# Fitting an antibody to a BrnT family toxin

A histidine on one strand of a BrnT family toxin from Pseudomonadota sits among aromatic and aliphatic side chains of an antibody Fv. From there, the site spreads across neighbouring strands to several loops and a helix near the toxin's C terminus. All structures and outcomes described here are computed predictions, and none comes from an assay.

Toxin sequence: MHTEYDTQKDAVNLQKHGVSLALAREIDWSAVLCHVDSRADYNEVREVGYTLIDRRLYSVVFVQRGETMRIISLRKANSREVKHYETAIQSQ

Starting antibody: VH: QVQLVQSGAEVKKPGASVKVSCKASGYNVLRGSMNWVRQAPGQGLEWMGEIYWFFNITYYDEKFQGRVTMTRDTSISTAYMELSRLRSDDTAVYYCARRGLLMADAIEYWGQGTTVTVSS VL: DIQMTQSPSFLSASVGDRVTITCRASQSVGQYFAWYQQKPEKAPKRLIYKASTLSSGVPSRFSGSGSGTEFTLTISSLQPEDFATYYCQQHNGGLSTFGQGTKLEIK

Numbering runs sequentially along each chain. Antibody residues are marked heavy or light, and all others belong to the toxin. Each candidate is made from the running best and compared with it.

## Heavy CDR-H2 and the His35 strand

The first candidate, with leucine in place of heavy Phe55, is predicted to be very harmful. In the starting design, this CDR-H2 ring lies across the toxin's strand residues Leu33, Cys34, His35 and Tyr50. Leucine keeps Tyr50 and reaches His84 but lets go of the other three, and a new contact between heavy Met103 and Val45 does not compensate. A broad, flat ring probably covers this surface better than a shorter, branched side chain.

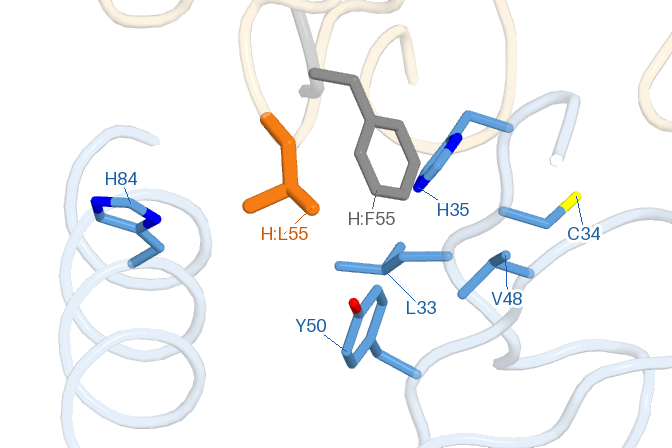
Leucine (orange) in place of heavy Phe55 (gray), with toxin residues in blue, including Leu33, His35, Tyr50 and His84. Dashes in these pictures mark polar contacts in a single prediction; the text follows the consensus of the predictions, so the two can differ.

Threonine in place of heavy Tyr52, together with asparagine in place of light Lys50, is predicted to be harmful. The tyrosine rests against Cys34, His35 and Val36 and hydrogen-bonds to the Val36 backbone, whereas threonine finds no lasting contact. In CDR-L2, neutral asparagine gives up the lysine's salt bridge with Glu67 and only grazes Gly66. Either loss could account for the result.

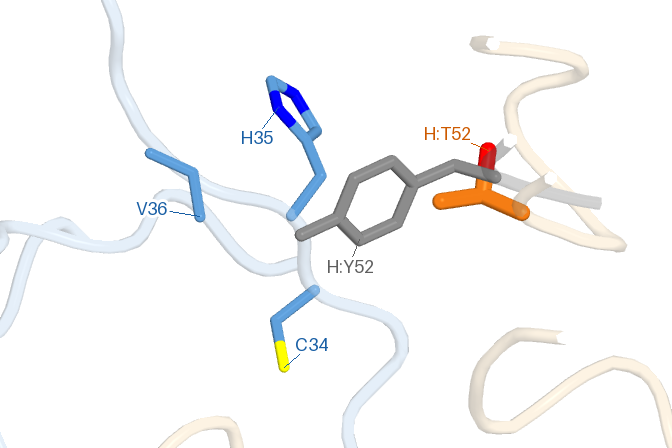
Threonine in place of heavy Tyr52, beside toxin Cys34, His35 and Val36.

## Light CDR-L3 and the Tyr42 loop

With tyrosine in place of heavy Val29 and valine in place of light Gly93, the predicted effect is harmful. Both positions, in CDR-H1 and CDR-L3, merely brush the toxin before and after, so the added bulk buys no firm contact. Meanwhile, heavy Thr74 in the framework loses its backbone hydrogen bond to Gln92, which may reflect a small shift in the fit.

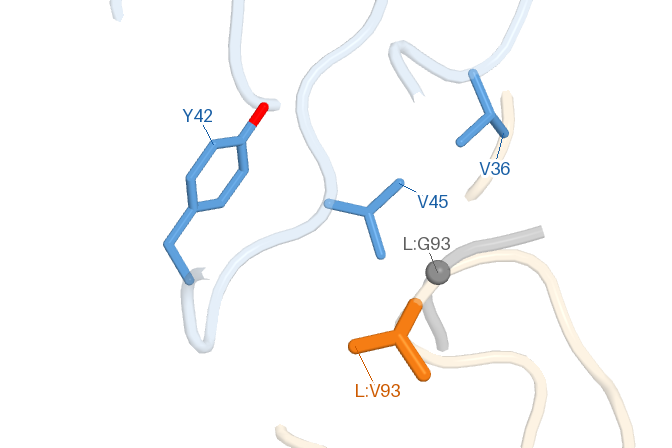
Valine in place of light Gly93, near toxin Val36, Tyr42 and Val45.

Methionine in place of heavy Ala104, paired with phenylalanine in place of light Asn92, is predicted to be helpful. In CDR-H3, methionine settles against Gln64, which alanine scarcely reaches. In CDR-L3, phenylalanine trades a hydrogen bond to the Tyr42 backbone for contact along Tyr42, Asn43, Glu44 and Val45. Light Gln31 also loses its bond to the Gln64 backbone. The wider packing seems to outweigh the lost bonds, though neither change can be credited alone. Both enter the running best.

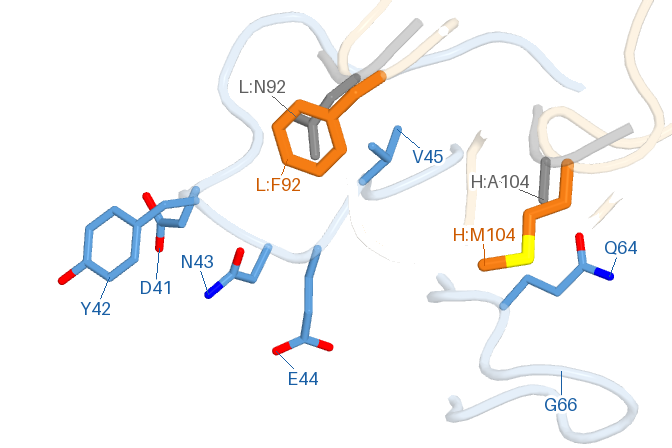
Phenylalanine in place of light Asn92 and methionine in place of heavy Ala104, with toxin Tyr42 through Val45 and Gln64.

## The heavy loops, from the helix to the Ser30 loop

Putting serine in place of heavy Phe54 is predicted to be strongly harmful. This CDR-H2 ring sits where the toxin's strands meet its helix, touching Leu33 and Tyr50 on the former and His84, Tyr85 and Ala88 on the latter. With serine, only a backbone hydrogen bond to His84 takes their place. A small polar side chain presumably leaves this largely hydrophobic hollow unfilled.

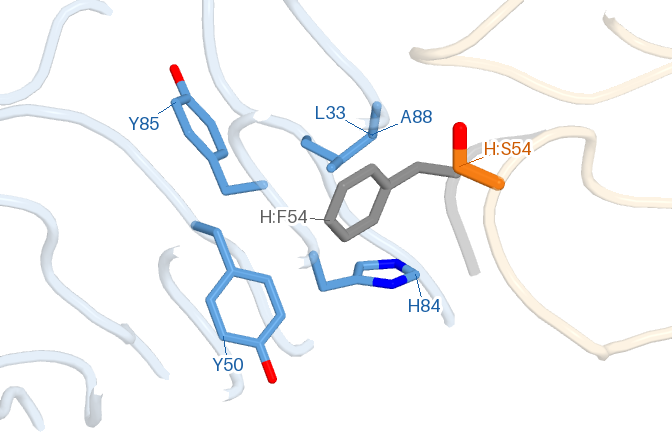
Serine in place of heavy Phe54, among toxin Leu33, Tyr50, His84, Tyr85 and Ala88.

Glycine in place of heavy Leu101 is predicted to be helpful. The CDR-H3 leucine leans on Ser30, while glycine makes no stable contact. Elsewhere, heavy Leu30 gains Leu33 and light Phe92 loses Tyr42. These contacts do not clearly explain the benefit, although glycine may let the loop relax. The change is carried forward.

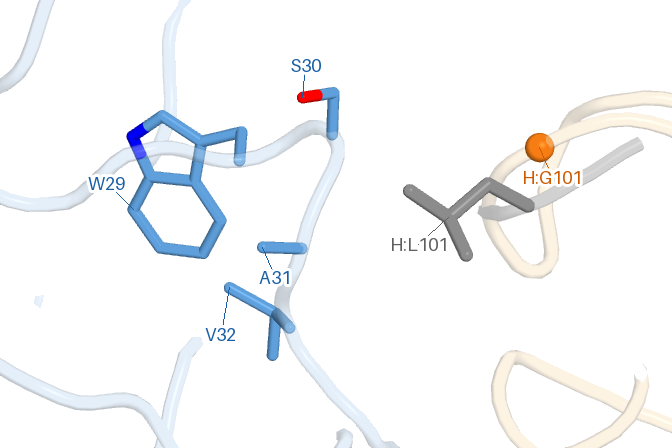
Glycine in place of heavy Leu101, beside toxin Trp29, Ser30, Ala31 and Val32.

The next candidate combines lysine in place of heavy Arg31 with leucine in place of heavy Phe55, a pairing predicted to be harmful. In CDR-H1, lysine keeps the hydrogen bond to the Ser30 backbone but loses arginine's packing against Ser30, Ala31 and Leu33. The leucine only skims His35, Tyr50 and His84. Its earlier showing makes it the likelier cause.

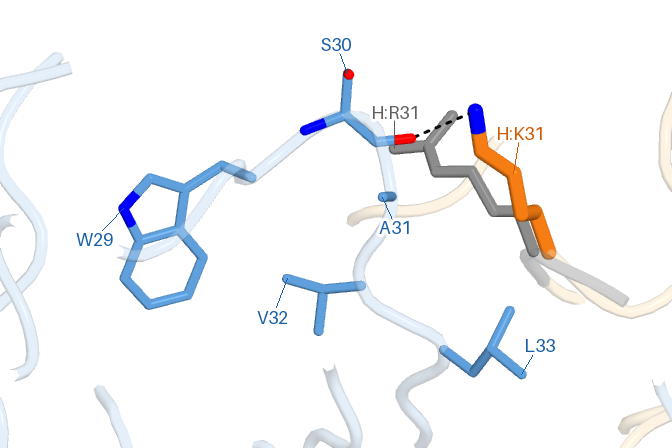
Lysine in place of heavy Arg31, along the toxin stretch from Trp29 to Leu33.

For leucine in place of heavy Phe54 plus tyrosine in place of heavy Leu102, the predicted effect is very harmful. The new leucine holds Leu33, Tyr50 and Tyr85 but loses His84 and Ala88, and neighbouring heavy Phe55 slips off Leu33 and Cys34. In CDR-H3, tyrosine keeps Met69, adds Trp29, Cys34 and Phe62, and hydrogen-bonds to the Trp29 backbone. More contacts at one position do not ensure a better design: the loosened CDR-H2, crowding by the tyrosine, or both may be responsible.

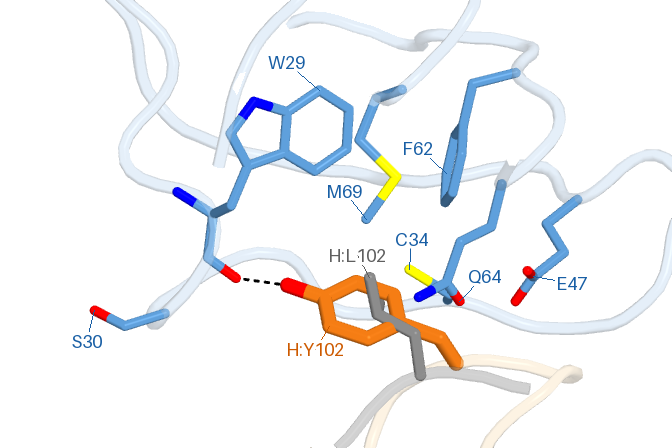
Tyrosine in place of heavy Leu102, with toxin Trp29, Cys34, Phe62 and Met69.

On its own, lysine in place of heavy Arg31 is predicted to be harmless, leaving the design about level. It preserves the positive charge, the bond to the Ser30 backbone and, this time, the Leu33 contact. That points to the leucine at heavy position 55 as the main problem when the two come together. The running best retains arginine.

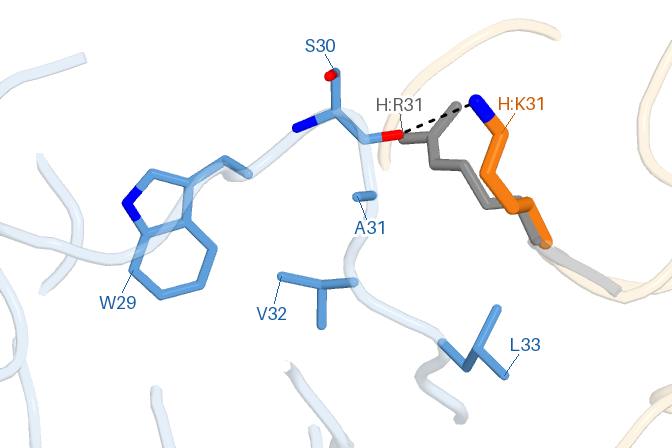
Lysine in place of heavy Arg31, next to toxin Ser30, Ala31 and Leu33.

## The side chains around His35

Tryptophan in place of heavy Tyr52 is predicted to be harmful. In the current running best, the tyrosine lies against His35 alone, and tryptophan keeps that contact while adding Cys34. The contacts therefore do not explain the penalty, though the larger double ring may fit awkwardly.

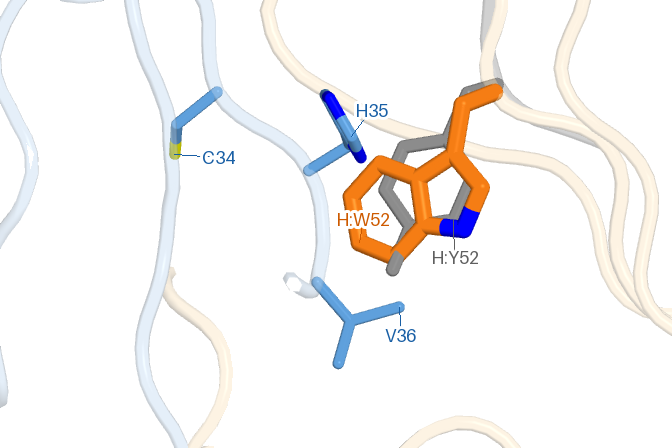
Tryptophan in place of heavy Tyr52, near toxin Cys34, His35 and Val36.

Together, phenylalanine in place of heavy Tyr52 and histidine in place of heavy Phe55 are predicted to be severely harmful. Both original rings touch His35, and heavy Phe55 also covers Leu33, Cys34 and Tyr50. The changes remove a hydroxyl and introduce a smaller, more polar ring. This candidate cannot be placed reliably on the toxin, so its new contacts are unknown.

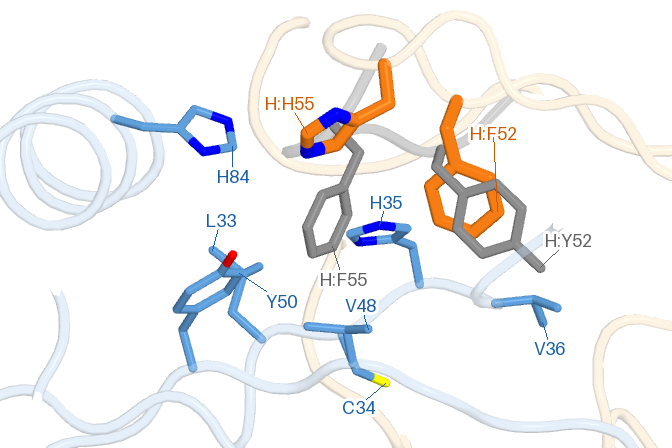
Histidine in place of heavy Phe55 and phenylalanine in place of heavy Tyr52, with toxin Leu33 through Val36 and Tyr50.

Tyrosine in place of heavy Ile57, alongside methionine in place of light Tyr32, is predicted to be very harmful. The new CDR-H2 tyrosine exchanges contact with His35 for a hydrogen bond to Ser38. In CDR-L1, methionine hardly reaches Val45, where the original ring rests. Heavy Leu30 also loses Leu33, and heavy Leu102 loses Met69. The polar bond apparently cannot repay the lost packing, but each change's share is unclear.

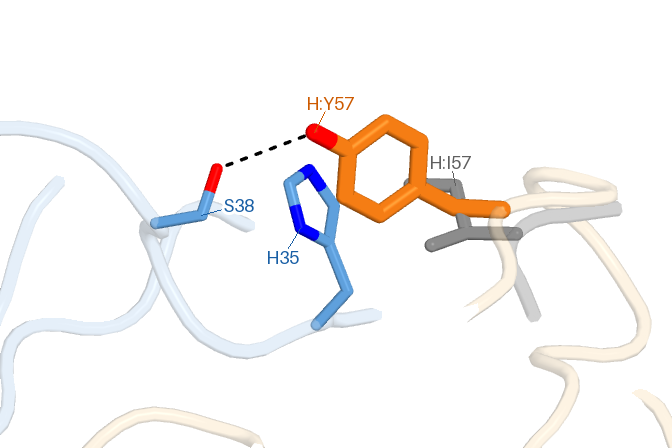
Tyrosine in place of heavy Ile57, beside toxin His35 and Ser38.

With serine in place of heavy Leu30 and threonine in place of heavy Phe55, the predicted effect is severely harmful. The CDR-H1 leucine normally links Leu33 with Ala88, Ile89 and Gln92 at the end of the helix, while the phenylalanine covers the strands. No trustworthy arrangement of the complex emerges. Exchanging two hydrophobic side chains for small polar ones plausibly removes too much buried surface.

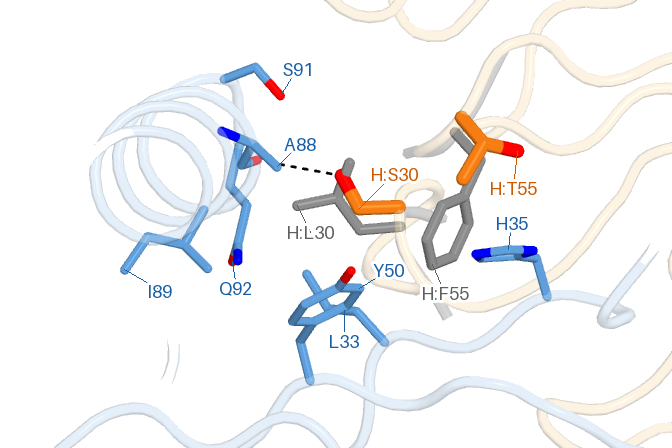
Serine in place of heavy Leu30 and threonine in place of heavy Phe55, with toxin Leu33, His35, Tyr50, Ala88, Ile89 and Gln92.

Aspartate in place of heavy Phe55 is predicted to be harmful. It stays against His35 and forms a hydrogen bond with it, but abandons Leu33, Cys34 and Tyr50. New bonds from heavy Arg31 to the Val32 backbone and from the heavy Phe54 backbone to His84 do not close the gap. As with leucine, the likely shortcoming is incomplete coverage of the strands.

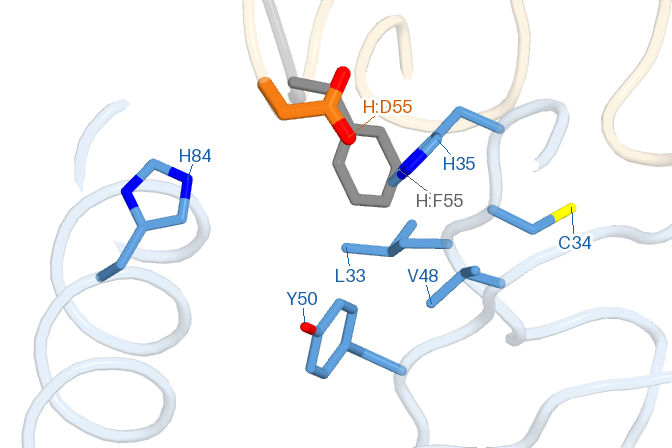
Aspartate in place of heavy Phe55, among toxin Leu33, Cys34, His35 and Tyr50.

Valine in place of heavy Ile57 and isoleucine in place of light Val29 are jointly predicted to be harmless, with no clear gain. The shorter valine only brushes His35, and light position 29 in CDR-L1 has no lasting toxin contact either way. Heavy Arg31 stops resting on Ala31 and Leu33, suggesting that this packing is dispensable. Neither change is kept.

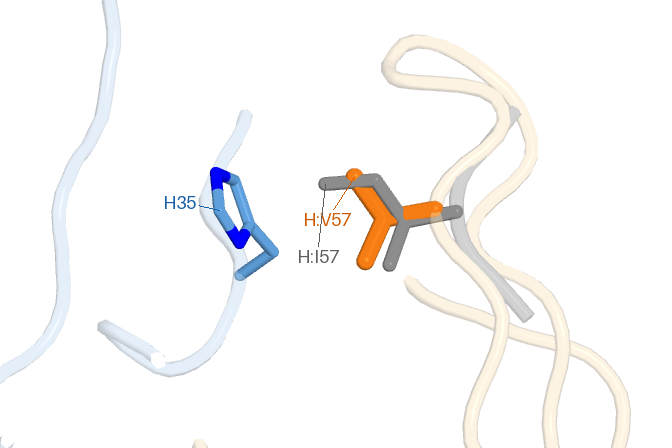
Valine in place of heavy Ile57, next to toxin His35.

## Light CDR-L3 and heavy CDR-H3

Lysine in place of light His91 is predicted to be helpful. Neither side chain makes steady contact with the toxin from this CDR-L3 position. However, heavy Met103 gains contact with Val45, and light Tyr32 forms a hydrogen bond to the Gln64 backbone. The effect is probably indirect, perhaps through the way neighbouring loops sit. Lysine joins the running best.

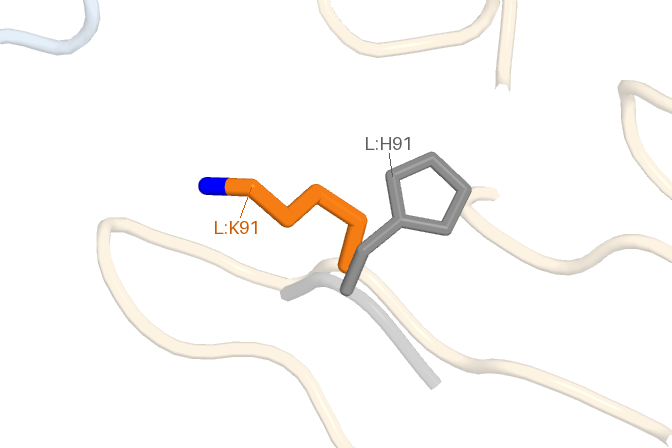
Lysine in place of light His91, with no toxin residue close enough to be drawn.

Combining leucine in place of heavy Tyr52 with histidine in place of heavy Leu102 is predicted to be harmful. The new CDR-H2 leucine still touches His35. The histidine leaves hydrophobic Phe62 and Met69 to lie against Trp29 and bond to its backbone. Packing also lapses between heavy Leu30 and Leu33, heavy Phe54 and Tyr50, and heavy Tyr59 and Val36. These scattered losses may explain the outcome, and either change could cause them.

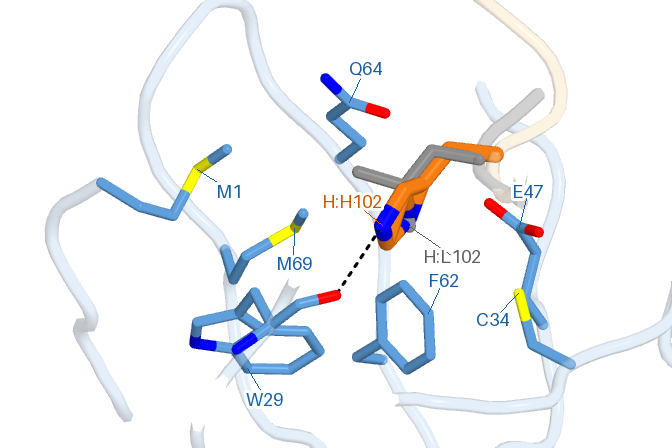
Histidine in place of heavy Leu102, with toxin Trp29, Phe62 and Met69.

## The whole interface

The overall best design carries glycine in place of heavy Leu101, methionine in place of heavy Ala104, lysine in place of light His91 and phenylalanine in place of light Asn92. It is predicted to be far better than the start, and its interface is modelled with confidence.

Final antibody: VH: QVQLVQSGAEVKKPGASVKVSCKASGYNVLRGSMNWVRQAPGQGLEWMGEIYWFFNITYYDEKFQGRVTMTRDTSISTAYMELSRLRSDDTAVYYCARRGGLMMDAIEYWGQGTTVTVSS VL: DIQMTQSPSFLSASVGDRVTITCRASQSVGQYFAWYQQKPEKAPKRLIYKASTLSSGVPSRFSGSGSGTEFTLTISSLQPEDFATYYCQQKFGGLSTFGQGTKLEIK

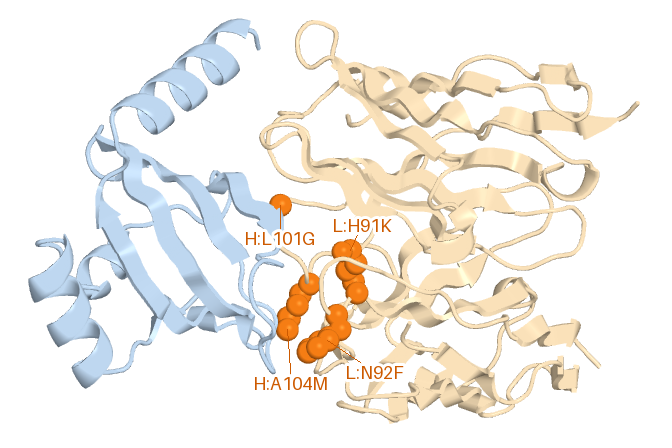
The whole final complex, with the toxin in pale blue, the antibody in pale orange and the side chains that differ from the start as orange spheres.

The predictions favor an aromatic core in CDR-H2: heavy Phe54 between the toxin's strands and helix, heavy Phe55 across Leu33 to His35 and Tyr50, and heavy Tyr52 against His35. Around it, they favor aliphatic side chains at heavy positions 30, 57 and 102, the ring of light Tyr32 on Val45, and light Lys50 opposite Glu67, although that evidence comes only from paired changes. Heavy position 31 accepts either arginine or lysine.

They also favor methionine at heavy 104 together with phenylalanine at light 92, reaching Gln64 and the Asn43 to Val45 loop, and glycine at heavy 101 and lysine at light 91, which appear to act indirectly. The changes to avoid are shrinking the central rings or making them polar, enlarging heavy Tyr52 to tryptophan, and trading broad hydrophobic contact for an isolated hydrogen bond.